# Side-chain swaps in a nanobody against a Cohnella JAMM-motif protein

The starting design was a 113-residue nanobody set against a helix and a nearby loop of its target, the Cohnella proteasome lid subunit RPN8/RPN11, which contains a Jab1/MPN metalloenzyme (JAMM) motif.

Target sequence: MRHSPEVQMTEQLLRALIEGCREAIPLEACGVLLGASDDAVLAVHDAVFIPNAAAAPEASFAFEPSAWIAAAFAAQKSRRLVVGFFHSHPASPPLPSDRDLRGWDGFGCHLIIGFRPSEAVRAYKANDDGTWEGLRLSLL

Starting design: QVQLQESGGGLVQAGGSLRLSCAASGNTKIYLIMGWYRQAPGKEREFVAAILRDGSAKYADSVKGRFTISRDNAKNTVYLQMNSLKPEDTAVYYCASPRVDYWGQGTQVTVSS

Here is the predicted structure of the unmutated complex.
């Protein structure tokens, strides 16, 4: 069965995510998305910010390893899965870069929050060839 | 479908060593972050150690300096080297990944005094 899942989240969660990313400007914010998924729907229930440990955090992201491990296993303890990653582009649109491909593990979905020319959020998945494919994002 | 197979448990005297293995099959992306939990009788499961694909690791305070987690990415296998074992390390040890809601049957470690 061929399909790309629809990504779903509440408007309240999306607003909180955008505001948290805005507070990091001029640095890229990043973190993980918690929730559940099946073949049709990837439901995002929460987002956890992880410190950006990239060498050039204005233009790239890398999860601080200890905080990443802590967030991942805390989510498992509460029976929630890491269903994706997110990061922000403080000065550019929410379009993926080659650096973004290296920062994401390619599993589930990835949200990019862009702030120029205006706030916008795009959802993506990884294709088998390493390219990104846009996903439908629906607010509940 | 992902399967996680724990092995390497057994009975050992206090101060001894064991090496646990977790072999994983199926979706290889779950191997980006893998870890170990343990559960003693009558107690809740507790975190022991975890490792990222790049080798970065985190340990519970109770095992730091005694346990070492490692991985062989070519074999999709994660190891837990347990040294200086104590009776309080007695538990069923489970391999896990936060990317899937799956728990194997675990491997029993018993440390006699």

Numbering runs sequentially along each chain, without an antibody scheme. Every structure and binding outcome here was computed rather than measured.

On the target helix, F73 was surrounded by binder I33, Y37, F47, A50 and P98, while target P65, W68 and I69 met binder L52. Binder K29, L32 and R99 reached the target loop of D105, G106 and F107. Each design was made from the running best, initially this one, and compared with it.

## S to G at position 97

In CDR3, the backbone of binder S97 hydrogen-bonded to target Q76. Glycine was predicted to weaken binding greatly and was dropped. No reliable pose emerged, perhaps because glycine made the loop too flexible.

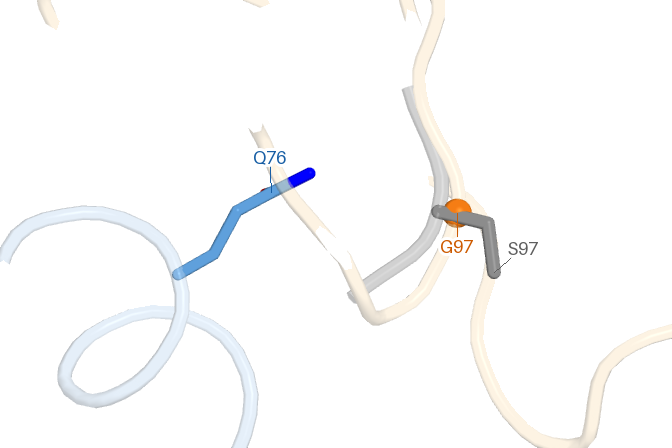
S to G at position 97 is overlaid on the earlier pose, with the old side chain gray, the new residue orange and target Q76 blue. In every panel, a dashed line is a polar contact in that particular model; only those that persist from model to model count as bonds in the text.

## A to S at position 50, S to E at 97, V to T at 100

Binder A50 lay against target F73, S97 bonded to target Q76, and V100 grazed target Q76 and L81. Predicted binding was sharply reduced, so the starting design stayed. The variant could not be placed confidently, and no single swap can be blamed.

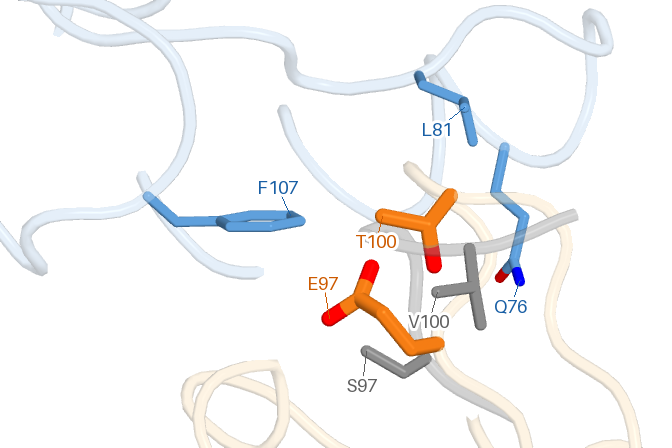
V to T at position 100 and S to E at 97 are overlaid on the earlier pose beside target Q76, L81 and F107.

## A to V at position 96

Binder A96 in CDR3 only brushed target F73 and Q76. The predicted effect of valine was positive, and this design became the running best. V96 now packed against target F73, its extra methyl groups probably filling space beside the ring.

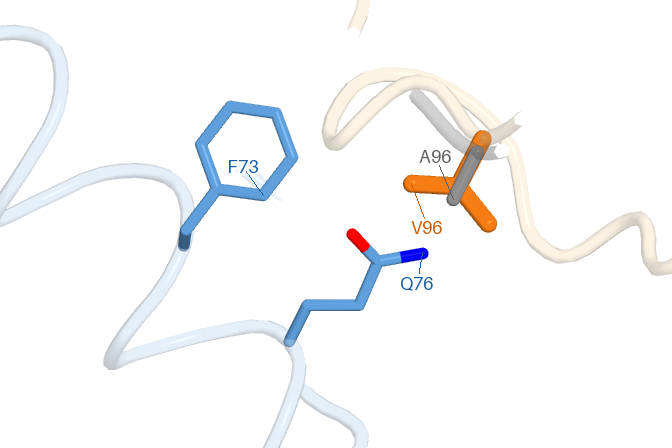
A to V at position 96 appears with target F73 and Q76.

## L to I at position 52, S to E at 56, D to P at 101

Binder L52 covered target P65, W68 and I69, while binder S56 and D101 met target P65 and L81, respectively. Together the swaps were predicted to impair binding and were discarded. I52 no longer reached target W68, and binder R99 lost its packing with target V82. Thinner hydrophobic contact may explain the result.

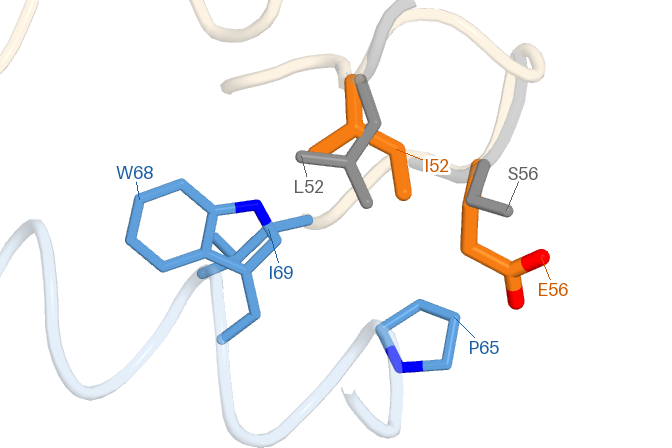
L to I at position 52 and S to E at 56 appear with target P65, W68 and I69.

## P to L at position 98

Binder P98 rested on target A72 and F73 and shared a backbone hydrogen bond with target V82. Leucine was expected to reduce affinity, so proline stayed. L98 merely grazed target A72, and binder I33, Y37 and V96 each lost an interaction with target F73. Leucine apparently fitted poorly enough to unsettle its neighbors.

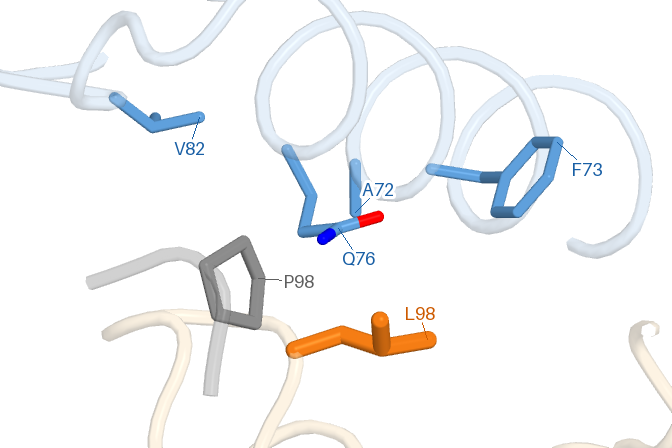
P to L at position 98 is shown with target A72, F73, Q76 and V82.

## I to Y at position 30

Binder I30 in CDR1 had no consistent target contact. With tyrosine, predicted binding was reduced, and the running best stood. Y30 reached target F107, but binder Y37 and R99 lost their hydrogen bonds to the backbones of target F73 and F107, possibly outweighing the gain.

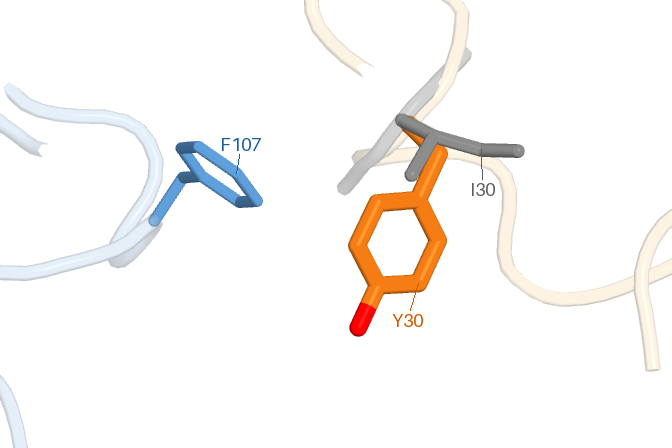
I to Y at position 30 is shown with target F107.

## I to Y at position 30, P to Q at 98, R to P at 99

Binder I30 lacked a steady partner, and P98 met target A72, F73 and V82. Binder R99 packed against target V82 and F107, bonded to their backbones and formed a salt bridge with target D105. The combination was predicted to strengthen binding, and all three swaps were carried forward.

Y30 lay on target F107, Q98 on target A72 and F73, and P99 on target V82 and F107. The arginine's polar bonds were gone, but proline may have compensated by stiffening CDR3. Since tyrosine alone had been unfavorable, the gain evidently needed one or both CDR3 swaps.

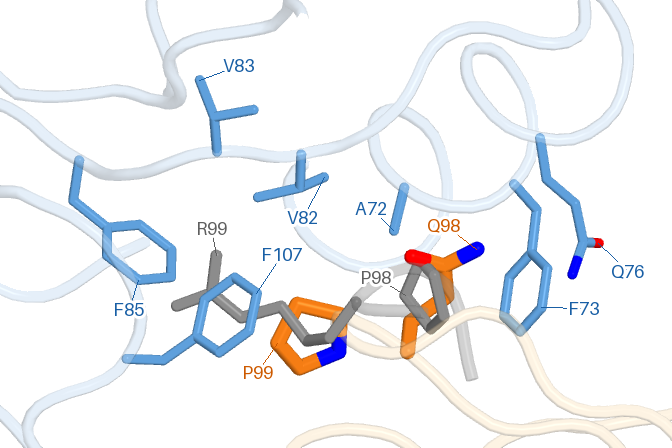
R to P at position 99 and P to Q at 98 appear among target A72, F73, Q76, V82, V83, F85 and F107.

## Y to L at position 31

Binder Y31 in CDR1 made no lasting target contact. Leucine was expected to enhance affinity and joined the running best. L31 made none either, but neighboring Y30 gained packing with target G106, suggesting an indirect effect through loop shape.

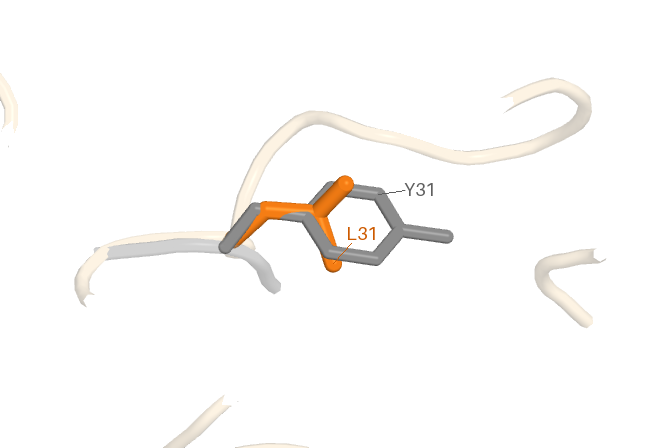
Y to L at position 31 is shown with no target residue near enough to draw.

## S to G at position 56

Binder S56 in CDR2 leaned on target P65. Predicted binding was improved with glycine, which was kept. G56 only skimmed target P65 and I69, while binder A50 gained contact with target I69. Removing the side chain may have let CDR2 settle against the helix.

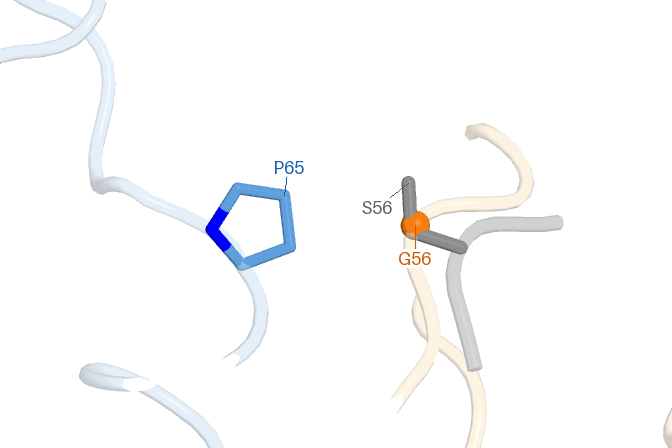
S to G at position 56 appears beside target P65.

## V to I at position 96

Binder V96 sat against target F73. The predicted effect of isoleucine was negative, so valine remained. I96 still met that ring, and binder Y37 gained a hydrogen bond to target Q76, so the contacts do not explain the loss. Isoleucine may simply have been too large.

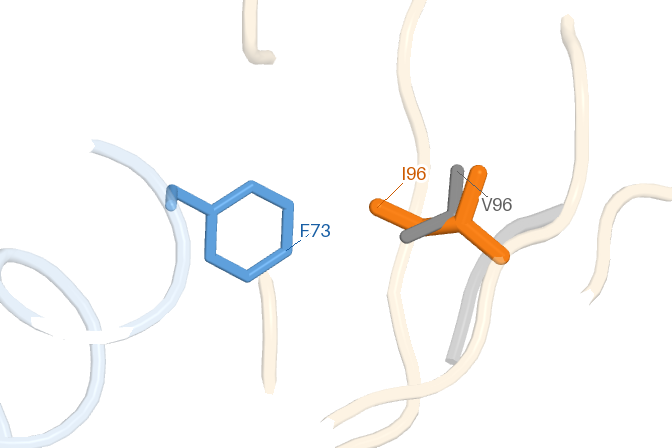
V to I at position 96 appears beside target F73.

## L to V at position 32, G to E at 56, D to T at 101

Binder L32 packed against target D105, G56 skimmed target P65 and I69, and D101 brushed target Q76. This design was predicted to impair binding severely and was set aside. V32 scarcely reached target W68 and D105, while E56 met target P65 and T101 met target Q76. Binder K58 lost a hydrogen bond to target S66. Shortening one side chain and crowding CDR2 could both have contributed.

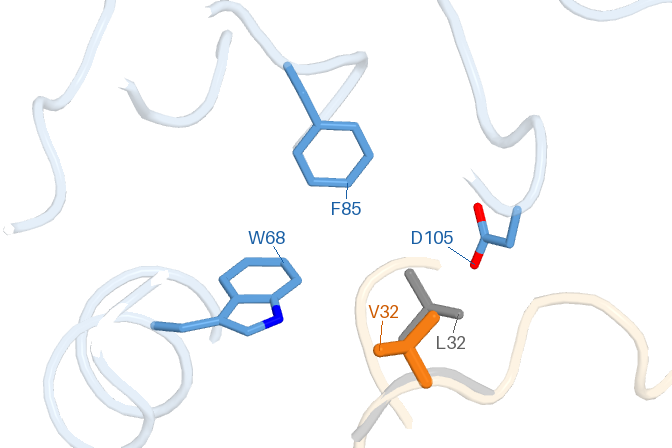
L to V at position 32 is shown with target W68, F85 and D105.

## R to Y at position 53

Binder R53 in CDR2 lightly touched target D105. Tyrosine was predicted to weaken binding and was not kept. Y53 found no steady partner, and the swap probably removed a longer-range attraction between arginine and aspartate.

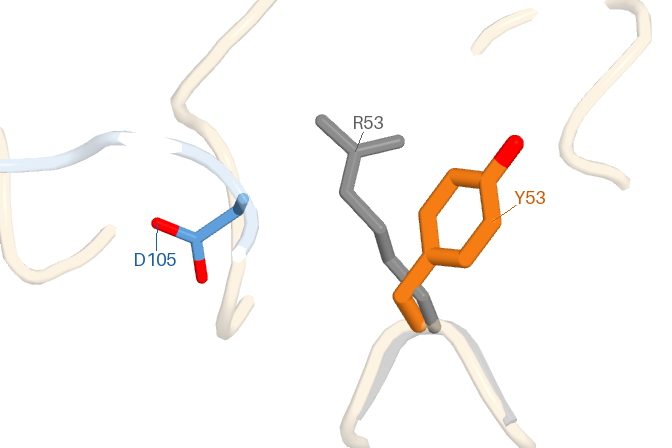
R to Y at position 53 is shown with target D105.

## I to M at position 33, G to T at 56, V to G at 96

Binder I33 spanned target W68, I69 and F73, G56 lay near target P65 and I69, and V96 met target F73. The predicted effect was strongly negative, leaving the running best in place. M33 added target A72 and T56 met target P65, but binder G96 and Q98 lost target F73. Binder A50 also lost target I69, and K58 its bond to target S66. Looser packing along the helix is a plausible cause, though no swap was isolated.

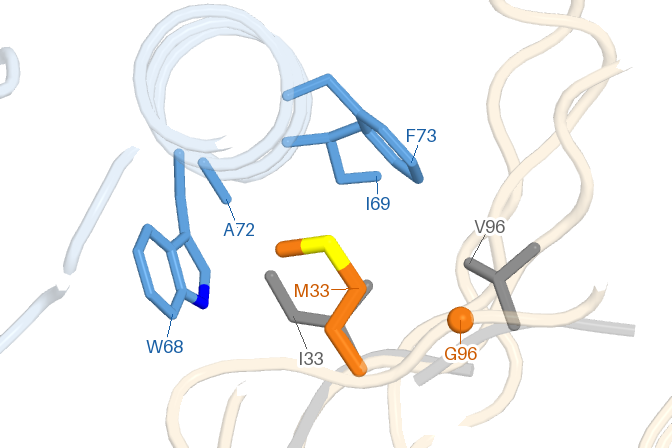
I to M at position 33 and V to G at 96 appear with target W68, I69, A72 and F73.

## L to Y at position 52

Binder L52 nestled among target P65, W68 and I69. Tyrosine was expected to reduce affinity greatly, so leucine stayed. No dependable pose was found; the large, rigid ring probably could not fit where leucine had.

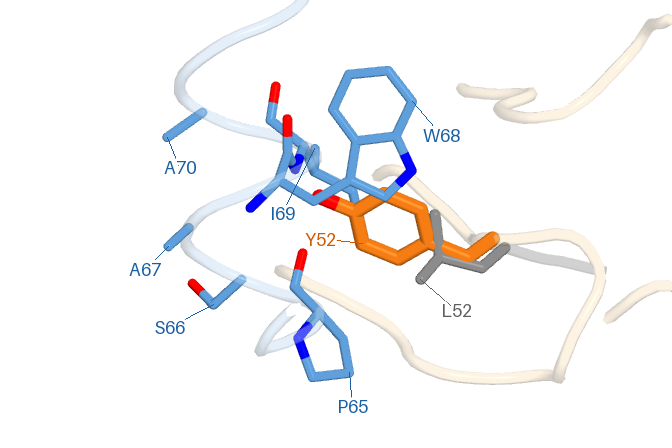
L to Y at position 52 is overlaid on the earlier pose with target P65, S66, A67, W68, I69 and A70.

## Y to L at position 30

Binder Y30 lay against target G106 and F107 and hydrogen-bonded to the backbone of G106. Leucine was predicted to impair binding and was rejected. Like the original isoleucine, L30 made no steady contact, suggesting that tyrosine's reach and hydroxyl mattered in this setting.

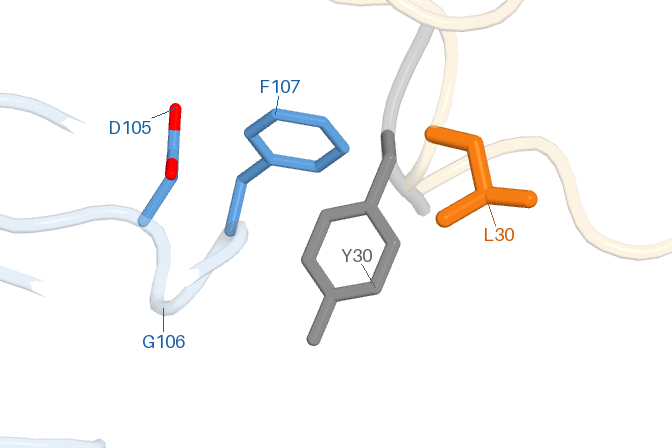
Y to L at position 30 appears with target D105, G106 and F107.

## I to V at position 51

Binder I51 in CDR2 grazed target I69. Predicted binding was essentially unchanged with valine, and the running best was retained. V51 made the same marginal contact, so the missing methyl group probably contributed little.

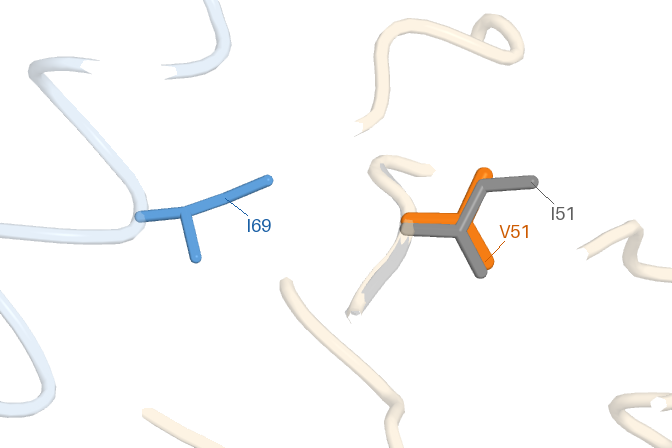
I to V at position 51 appears beside target I69.

## The overall best design

The best design carried six swaps: I to Y at position 30, Y to L at 31, S to G at 56, A to V at 96, P to Q at 98 and R to P at 99. Its interface was confidently modelled, and predicted binding was greatly improved over the start.

Final design: QVQLQESGGGLVQAGGSLRLSCAASGNTKYLLIMGWYRQAPGKEREFVAAILRDGGAKYADSVKGRFTISRDNAKNTVYLQMNSLKPEDTAVYYCVSQPVDYWGQGTQVTVSS

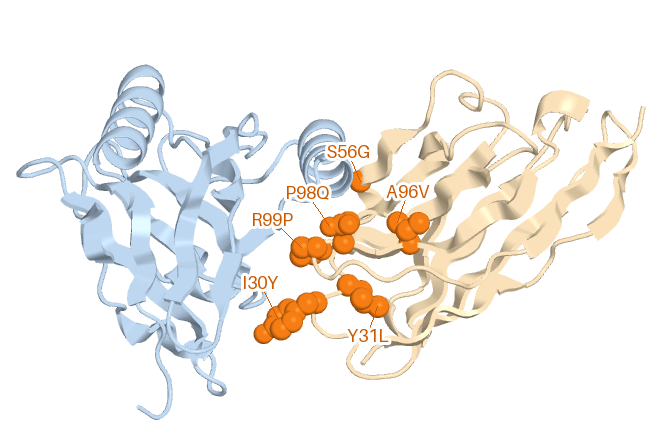
The final complex shows the target in pale blue and the binder in pale orange, with side chains that differ from the start as orange spheres.

## What this target wants from a binder

The predictions favored closely fitted, mostly hydrophobic cover for the target helix. Binder I33, Y37, F47, A50, V96 and Q98 surrounded target F73, binder L52 covered target P65, W68 and I69, and binder K58 hydrogen-bonded to target S66. Size and shape mattered: among the residues tried, valine fared best at position 96, leucine at 52 and glycine at 56.

At the target loop, they favored binder Y30 against target G106 and F107 when accompanied by the Q98 and P99 pair, with binder P99 and V100 also touching target F107. Binder L32 and positively charged R53 suited the area around target D105, while leucine at 31 seemed to help indirectly.

The predictions argued against tyrosine at binder positions 52 or 53, glycine at 97, isoleucine at 96, and leucine at 30 or 98. Larger side chains at 56 also looked unfavorable, though glutamate and threonine were tried only alongside other swaps.